A binder for this site had to fit a mixed surface of helix and strand, where nonpolar side chains lay among glutamates and other polar groups. Burying the former can pay, but covering the latter without giving them partners carries a cost. The target was the adaptor protein ClpS core domain-containing protein from an uncultured Caudovirales phage, and the binder was a nanobody of 120 residues. All structures and binding effects here, however plausible, were computed rather than measured.

Target sequence: MPEIETIVEKETETVQNIKEPEKYQVIFVNDNFTPMEFVVEALMAIFHHTKAAAEKIMIDIHEKGKGTAGVFFYEIAEQKALETTHLARSKGHPLNVEIETV

Starting nanobody: QVQLQESGGGLVQAGGSLRLSCAASGSSLSGAIMDWDRQAPGKQRELVATITSFGREYYADSVKGRFTISRDNAKNTVYLQMNSLKPEDTAVYYCNAMRLNRRGRIEEYWGQGTQVTVSS

In silico complex, binder last:
């Protein structure tokens, strides 16, 4: 059952508490062609992970089929997903990047 | 569903200027990364310029200082101002849009291209 209701319910939620902006996870989807080295480089350069953290995320992506590169408010998640994809395509890599709510 | 249409190409003498336009229909591109690419006969397509949704610009070294990318989100249009044109700039110019859809997936769209010919 959807929890989002009428305008009155939206006002009630607003008055009751300050709505926190939705956060989005940026997800890398594994494929058989994007080099693992590129994934680590992108996680370090764009998502600012340490090398050790980036390697762990890359292994998760490879083993689980996808993994979360980071969690951000919508505008930043959008920017990082697009930047990562744009970089991948510029190097000829088919890496898919998605965002979804946490 | 999104269609990109380039215009403004043509024949121009070396040293001249052209302004290319890329108009989008079918959806807003305000959140998109927009590229201009070019392809000369017998060569690989190359990235010429990029503008992000926040207005950050990137240029290939071969065009820095001569070309300017810009966007007008109200008109759903991206421009490439090309100054000091050289015969080496002769190519078909393509605009490209990369955006997120409502499902959080990235979509990429290409225009059909516009010919730019720079004569000696």
């Amino acid at each position: 059952m959807p929890e989002i209701e009428t305008i009155v319910e939206k006002e009630t939620e607003t008055v009751q508490n300050i709505k926190e902006p939705e956060k989005y996870q940026v997800i890398f989807v594994n494929d058989n062609f994007t080099p693992m080295e590129f994934v680590v480089e992108a996680l370090m350069a764009i998502f600012h992970h340490t090398k050790a953290a980036a390697e762990k995320i890359m292994i998760d992506i490879h083993e689980k089929g996808k993994g979360t590169a980071g969690v951000f408010f919508y505008e930043i998640a959008e920017q990082k997903a697009l930047e990562t994809t744009h970089l991948a395509r510029s190097k000829g890599h088919p890496l898919n990047v998605e965002i979804e709510t946490v | 569903q999104v269609q990109l249409q380039e215009s403004g190409g043509g024949l121009v003498q070396a040293g001249g200027s052209l302004r290319l336009s890329c108009a989008a229909s079918g959806s807003s591109l305000s959140g998109a990364i927009m590229d201009w690419d070019r392809q000369a006969p017998g060569k690989q397509r190359e990235l010429v310029a990029t503008i992000t949704s926040f207005g950050r610009e990137y240029y290939a070294d071969s065009v820095k200082g001569r070309f300017t990318i810009s966007r007008d989100n109200a008109k759903n249009t991206v421009y490439l101002q090309m100054n000091s044109l050289k015969p080496e700039d002769t190519a078909v110019y393509y605009c490209n849009a990369m955006r997120l859809n409502r499902r959080g997936r990235i979509e990429e769209y290409w225009g059909q291209g516009t010919q730019v010919t720079v004569s000696s």

Numbering runs sequentially along each chain, without an antibody scheme. Every mutation was in the nanobody, and each variant was built on and compared with the template, the best design up to that point.

## Variant 1: positions 99 and 104

Two CDR3 residues changed, arginine 99 to glycine and glycine 104 to proline. Arg99 had only grazed target Leu82, while Gly104 formed a backbone hydrogen bond with target Ile99, on a strand. The predicted effect was strongly negative, and no reliable binding pose emerged. Proline lacks an amide hydrogen and restricts the backbone, so it may have disrupted the strand pairing, though the new glycine could also have loosened the loop.

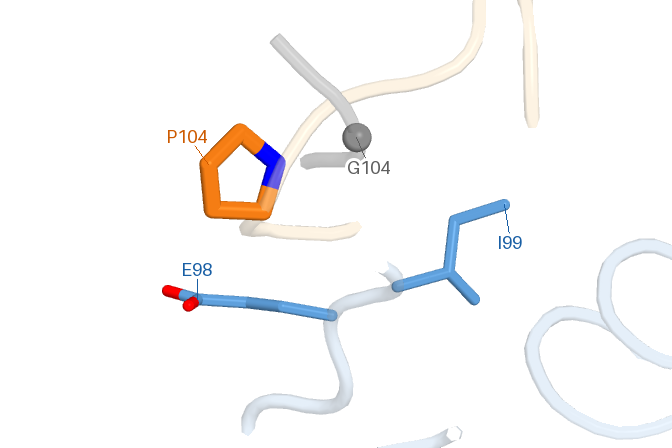
Glycine 104 to proline, laid onto the template's pose by target Glu98 and Ile99, with the old side chain gray, the new one orange and target residues blue. Only one of the repeated predictions is pictured each time, with dashes for its possible hydrogen bonds; the text follows the consensus of the predictions, so the two can differ.

## Variant 2: positions 35 and 104

Aspartate 35 to proline, in CDR1, was paired with glycine 104 to glutamate. Asp35 had lain against target His86 and hydrogen-bonded to it, and Gly104 had paired with the target strand. The complex could not be modelled confidently, and the predicted effect was very negative. Proline could not replace the carboxylate's bond, and glutamate probably brought unwelcome charge to an already acidic strand.

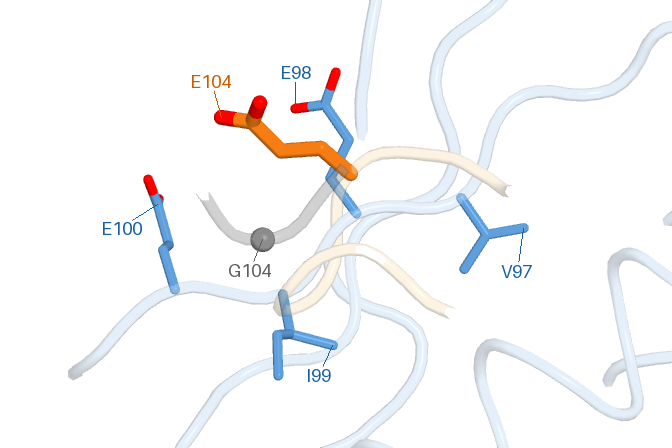
Glycine 104 to glutamate, laid onto the template's pose beside target Val97, Glu98, Ile99 and Glu100.

## Variant 3: positions 100 and 105

This variant combined leucine 100 to proline with arginine 105 to isoleucine. Leu100 had rested against target Glu78 and Ile99, and Arg105 formed a salt bridge with target Glu98. A large negative effect was predicted, with no dependable pose. Losing the charge pair and kinking CDR3 were both plausible causes.

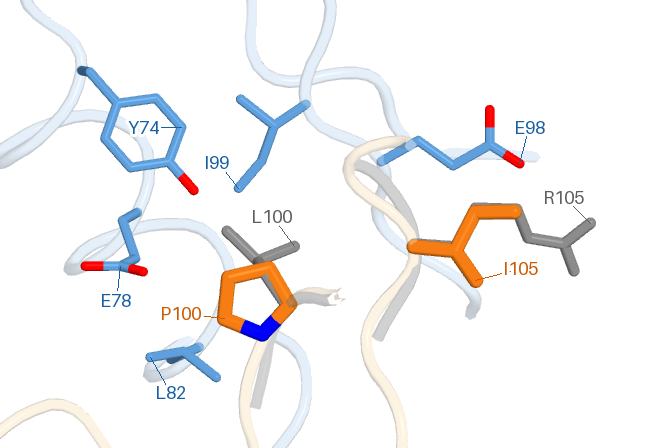
Leucine 100 to proline and arginine 105 to isoleucine, with target Tyr74, Glu78, Leu82, Glu98 and Ile99.

## Variant 4: positions 98 and 99

The mutations were methionine 98 to tryptophan and arginine 99 to isoleucine. Met98 had covered the target's helical residues Leu82, Thr85 and His86, whereas Arg99 just brushed Leu82. The predicted effect was neutral, and the template stayed. Trp98 kept Thr85 and His86 but exchanged Leu82 for target Arg89, Ile99 of the nanobody remained peripheral, and its Phe54 reached target Ile76. Position 98 apparently had room for a large, mostly nonpolar group.

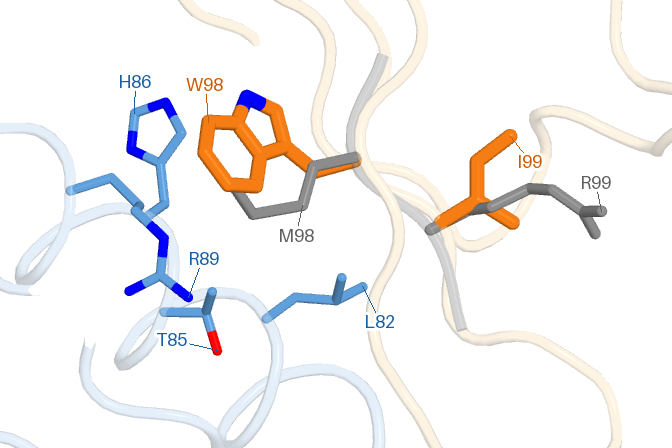
Methionine 98 to tryptophan and arginine 99 to isoleucine, with target Leu82, Thr85, His86 and Arg89.

## Variant 5: positions 50 and 98

Threonine 50 to histidine, in CDR2, came with methionine 98 to glutamine. Both original residues had touched target His86, and Met98 also met Leu82 and Thr85. The predicted effect was sharply negative and left the pose uncertain. Glutamine resembles methionine in length, but its amide may have been buried without partners. The larger histidine could equally have crowded His86.

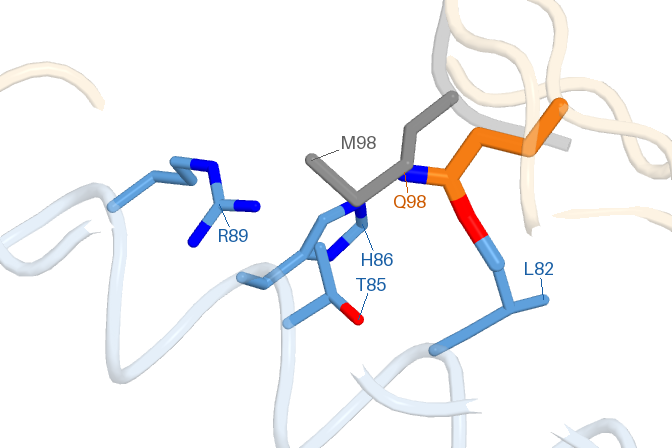
Methionine 98 to glutamine, with target Leu82, Thr85, His86 and Arg89.

## Variant 6: positions 33 and 105

Isoleucine 33 to valine was tested alongside arginine 105 to isoleucine. Ile33, in CDR1, had leaned on target Leu82 and His86, and Arg105 had paired with target Glu98. No trustworthy pose was found, and the effect was predicted to be strongly negative. As in variant 3, the salt bridge could no longer form, which suggested a shared cause, although valine may also have been too short.

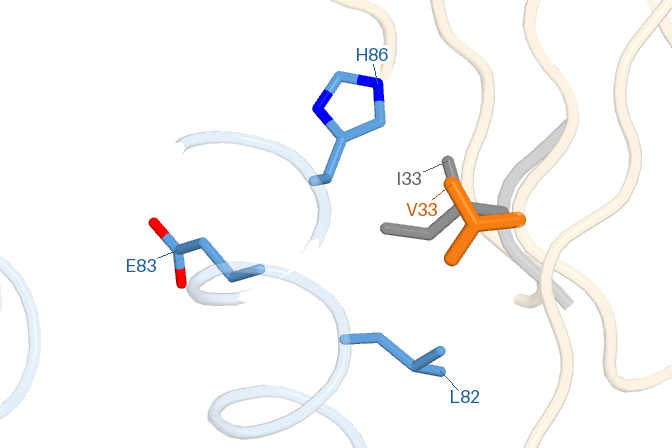
Isoleucine 33 to valine, with target Leu82, Glu83 and His86.

## Variant 7: positions 103 and 105

Both mutations replaced CDR3 arginines: arginine 103 to histidine and arginine 105 to glycine. Arg103 had only skimmed target Ile99, while Arg105 held target Glu98. The predicted effect was heavily negative, without a credible pose. Removing positive charge opposite an acidic surface was a likely reason, with Arg105 the stronger suspect given its direct contact.

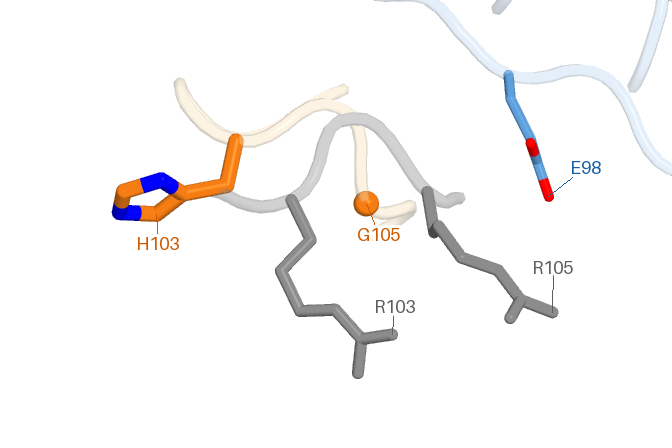
Arginine 105 to glycine and arginine 103 to histidine, with target Glu98.

## Variant 8: positions 31 and 100

Here glycine 31 to phenylalanine accompanied leucine 100 to isoleucine. Gly31, in CDR1, had lain at the fringe of target Glu78 and Leu82, and Leu100 against Glu78 and Ile99. The predicted effect was negative. Phe31 remained marginal despite its size. Ile100 kept the leucine's partners and added Leu82, but the nanobody's Ile106 lost target Ala81. These small shifts did not clearly explain the decline.

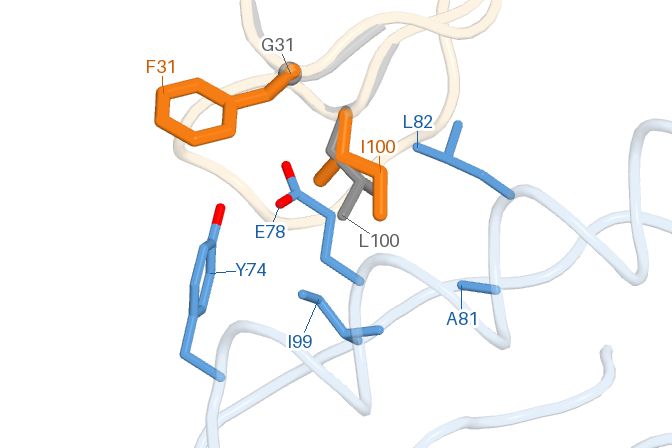
Leucine 100 to isoleucine and glycine 31 to phenylalanine, with target Tyr74, Glu78, Ala81, Leu82 and Ile99.

## Variant 9: positions 100 and 104

Leucine 100 to phenylalanine and glycine 104 to serine altered two neighbors of target Ile99. Leu100 had touched it and Glu78, while Gly104 bonded to its backbone. The pair had a large negative predicted effect and gave no convincing pose. The ring may have been too bulky between helix and strand, or position 104 may have needed a backbone shape that only glycine adopts easily.

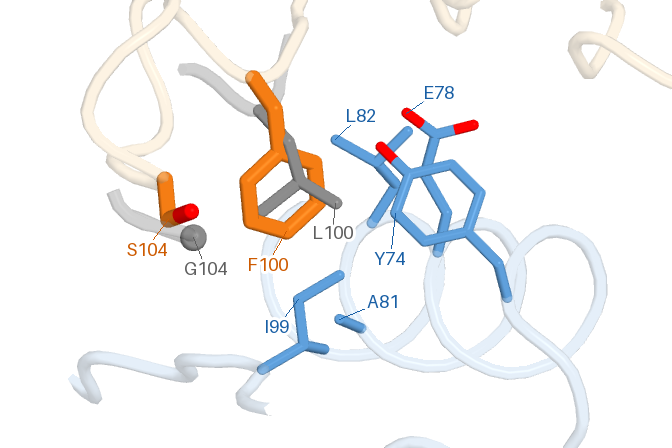
Leucine 100 to phenylalanine and glycine 104 to serine, with target Tyr74, Glu78, Ala81, Leu82 and Ile99.

## Variant 10: positions 98 and 106

Methionine 98 to leucine was combined with isoleucine 106 to valine. Met98 had contacted target Leu82, Thr85 and His86, and Ile106 had contacted Ala81, Leu82 and Thr85. The predicted effect was positive, and this variant became the template.

Leu98 retained the methionine's partners, while Val106 gave up Ala81. Elsewhere, the nanobody's Ile33 reached target Glu83 and its Leu100 reached Leu82. Leucine is less flexible than methionine and valine is smaller than isoleucine, so together they may have let the loops settle more snugly on the helix. Neither could be credited alone.

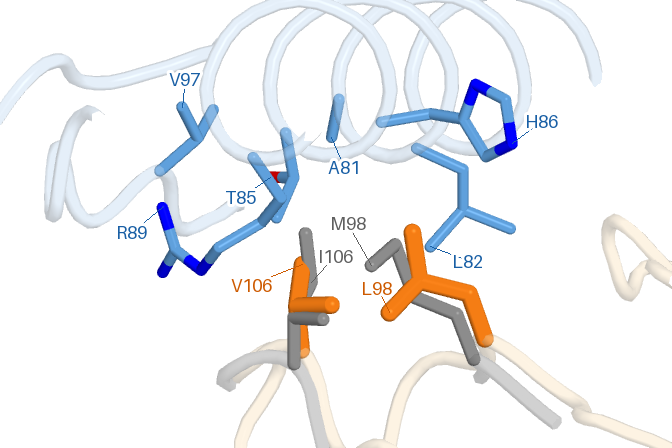
Isoleucine 106 to valine and methionine 98 to leucine, with target Ala81, Leu82, Thr85, His86, Arg89 and Val97.

## Variant 11: positions 105 and 106

The next pair was arginine 105 to lysine and valine 106 to aspartate. Arg105 had bridged to target Glu98, and Val106 sat against Leu82 and Thr85. The predicted effect was severely negative, and the pose became unreliable. Burying a carboxylate in a nonpolar contact was probably costly. Lysine kept the charge, but may not have matched arginine's reach and hydrogen bonding.

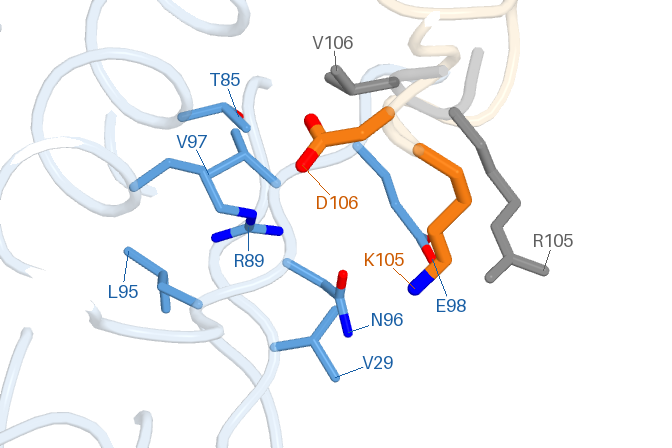
Valine 106 to aspartate and arginine 105 to lysine, laid onto the template's pose near target Thr85, Arg89, Val97 and Glu98.

## Variant 12: positions 99 and 106

Arginine 99 to lysine went with valine 106 to tyrosine. Arg99 had made only glancing contact with target Leu82, whereas Val106 nestled against Leu82 and Thr85. Modelling gave a strongly negative effect and no firm pose. Since position 99 had accepted isoleucine in variant 4, the likelier cause was tyrosine overfilling a space suited to a small aliphatic group.

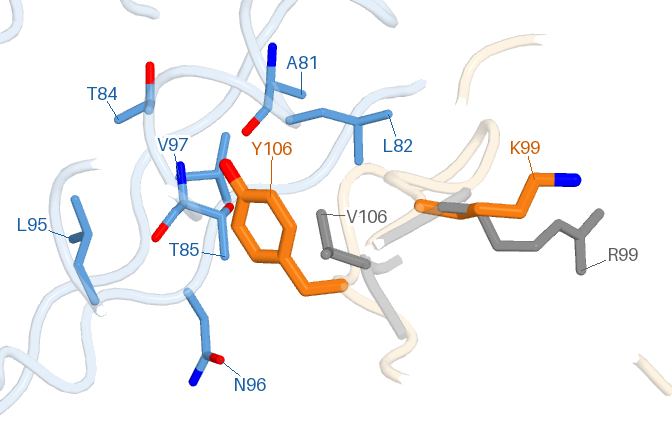
Valine 106 to tyrosine and arginine 99 to lysine, laid onto the template's pose near target Ala81, Leu82, Thr85 and Val97.

## Variant 13: positions 33 and 103

This variant carried isoleucine 33 to histidine and arginine 103 to isoleucine. Ile33 had spanned target Leu82, Glu83 and His86, and Arg103 lay at the edge of target Ile99. The predicted effect was very negative.

His33 kept Leu82 and His86 but not Glu83, Ile103 stayed marginal, and the nanobody's Leu100 lost Leu82. Val106 gained target Ala81 and a backbone hydrogen bond to target Val97. The contacts hardly accounted for so large a drop, which may have reflected a polar ring against Leu82 or the lost positive charge.

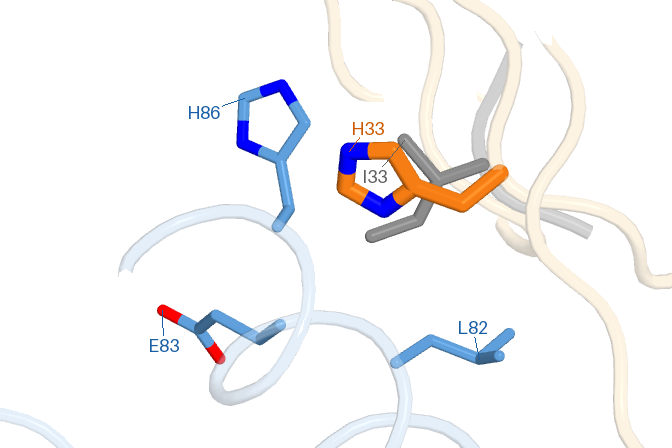
Isoleucine 33 to histidine, with target Leu82, Glu83 and His86.

## Variant 14: positions 32 and 100

Alanine 32 to leucine, in CDR1, was joined by leucine 100 to isoleucine. Ala32 had scarcely met target Leu82, while Leu100 contacted Glu78, Leu82 and Ile99. The effect was predicted to be large and negative, with no well-defined pose. Leu32 may have crowded the loops, but Ile100 had also featured in variant 8 and could have shared responsibility.

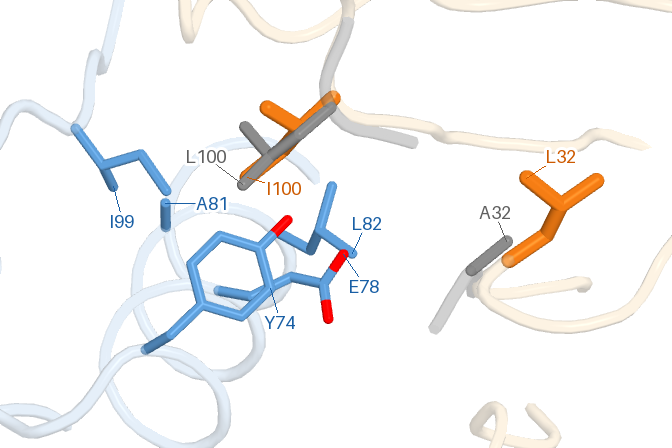
Leucine 100 to isoleucine and alanine 32 to leucine, with target Tyr74, Glu78, Ala81, Leu82 and Ile99.

## Variant 15: positions 50 and 54

Two CDR2 side chains shrank, through threonine 50 to glycine and phenylalanine 54 to leucine. Thr50 had touched target His86, and Phe54 had covered Ile76 and Gln79. The predicted effect was negligible, so the template was kept. Gly50 made no lasting contact and Leu54 retained only Gln79. However, the nanobody's Tyr58 now lay against His86 and hydrogen-bonded to it, and its Arg56 formed a salt bridge with target Glu83, perhaps offsetting the losses.

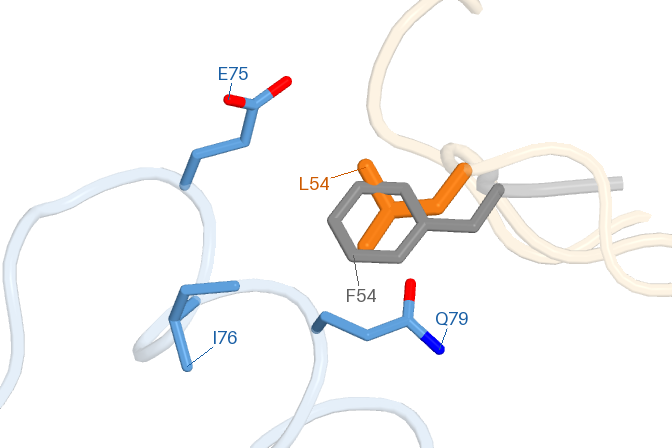
Phenylalanine 54 to leucine, with target Glu75, Ile76 and Gln79.

## Variant 16: positions 31 and 54

Glycine 31 to threonine was made together with phenylalanine 54 to leucine. Gly31 had bordered target Glu78 and Leu82, and Phe54 rested on Ile76 and Gln79. The predicted effect was again neutral, and neither mutation was adopted. Thr31 hydrogen-bonded to Glu78, while Leu54 lost Ile76. In CDR3, Leu100 traded target Leu82 for Tyr74, and Val106 gained Ala81. The new bond may have earned little, since an exposed glutamate is already well served by water.

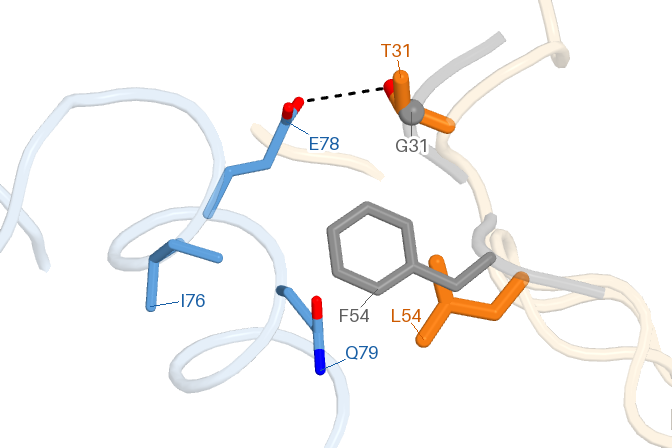
Glycine 31 to threonine and phenylalanine 54 to leucine, with target Ile76, Glu78 and Gln79.

## Variant 17: positions 33 and 100

Isoleucine 33 to leucine was paired with leucine 100 to valine. Ile33 had contacted target Leu82, Glu83 and His86, and Leu100 had contacted Glu78, Leu82 and Ile99. A positive effect was predicted, and both mutations passed into the new template.

Leu33 kept Leu82 and His86 but released Glu83. Val100 held all the leucine's partners with a smaller side chain, and Val106 regained target Ala81. A closer fit around Leu82 was a plausible reason, though the mutations were not separated. Branching near the backbone was unlikely to be the whole explanation at position 100, since isoleucine shares it and had appeared only in poorer variants.

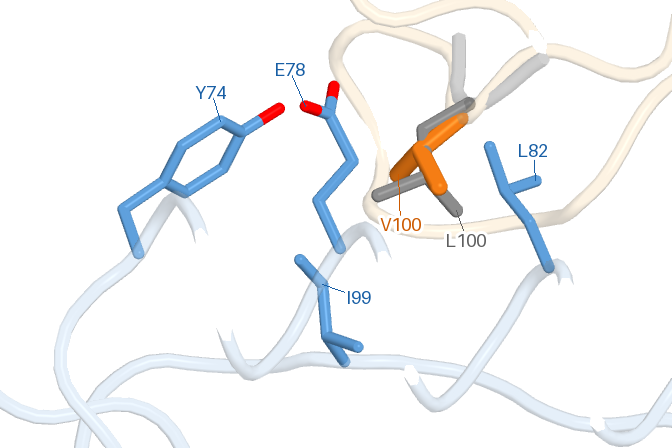
Leucine 100 to valine, with target Tyr74, Glu78, Leu82 and Ile99.

## Variant 18: positions 34 and 58

Methionine 34 to valine, in CDR1, and tyrosine 58 to threonine, in CDR2, changed residues without consistent target contact. The predicted effect was essentially nil, and the template stood. Neither replacement engaged the target, which probably explained the tolerance. The nanobody's Arg56 gained a salt bridge to target Glu83, with no evident net benefit.

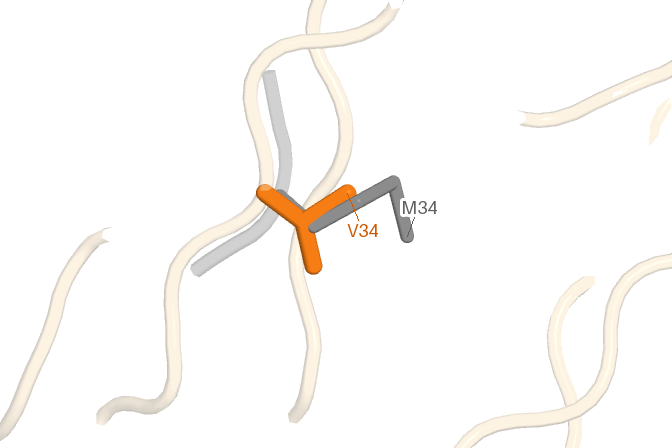
Methionine 34 to valine, with no target residue close enough to be drawn.

## Variant 19: positions 35 and 54

Aspartate 35 to glycine was combined with phenylalanine 54 to leucine. Asp35 had hydrogen-bonded to target His86, and Phe54 lay across Glu75, Ile76 and Gln79. The predicted effect was negative, leaving the template in place.

Gly35 lost hold of the target, Leu54 kept only Gln79, and Val106 lost Ala81. The nanobody's Leu33 and Thr52 picked up target Glu83, and its Leu47 met His86. Because Leu54 had appeared in two neutral variants, the missing hydrogen bond was the likelier cause, although those variants used an earlier template.

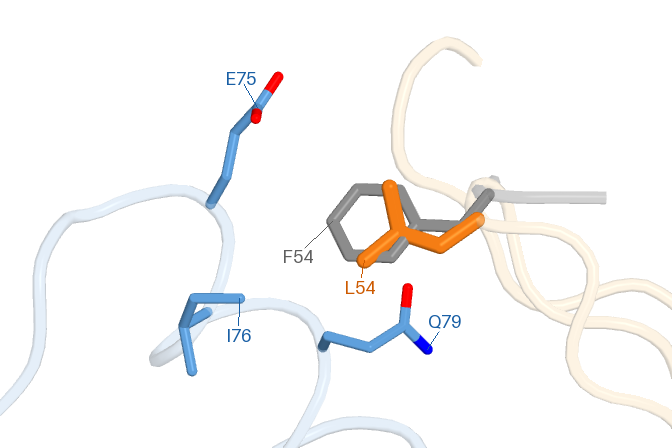
Phenylalanine 54 to leucine, with target Glu75, Ile76 and Gln79.

## The resulting design

Variant 17 was the best overall. It carried isoleucine 33 to leucine, methionine 98 to leucine, leucine 100 to valine and isoleucine 106 to valine. Relative to the starting nanobody, the predicted effect was strongly positive, and the interface was modelled with confidence.

Final nanobody: QVQLQESGGGLVQAGGSLRLSCAASGSSLSGALMDWDRQAPGKQRELVATITSFGREYYADSVKGRFTISRDNAKNTVYLQMNSLKPEDTAVYYCNALRVNRRGRVEEYWGQGTQVTVSS

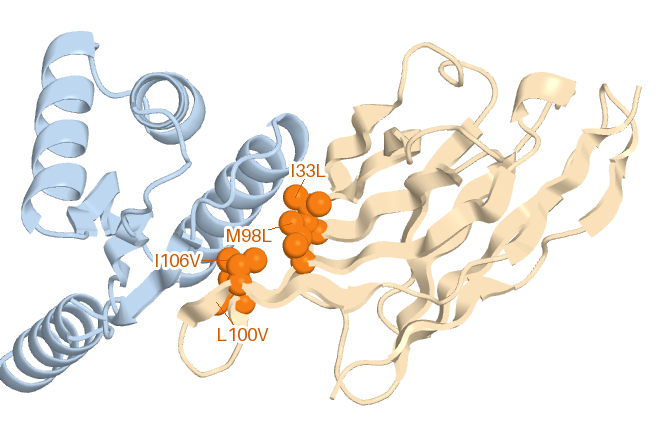
The whole final complex, with the target pale blue, the nanobody pale orange and side chains that differ from the start as orange spheres.

The predictions favored compact aliphatic side chains against the target helix around Leu82. The nanobody's Leu33 covered Leu82 and His86, Leu98 covered Thr85 and His86, Val100 lay between Glu78, Leu82 and Ile99, and Val106 met Ala81, Leu82 and Thr85.

Around that core, they favored keeping the polar anchors: Asp35 for target His86, Arg105 for target Glu98, and Gly104 for backbone pairing with target Ile99. In CDR2, Ser53 hydrogen-bonded to target Gln79, while the contacts of Thr50 and Phe54 appeared more replaceable.

The predictions disfavored variants with prolines at the interface, polar or charged replacements in the core, aromatic rings at nanobody positions 100 or 106, or any tested replacement of Asp35, Gly104 or Arg105. Since every variant changed two residues, these preferences remained inferences. Added contacts alone did not ensure a better prediction, and the gains came from small changes in nonpolar shape that left the anchors intact.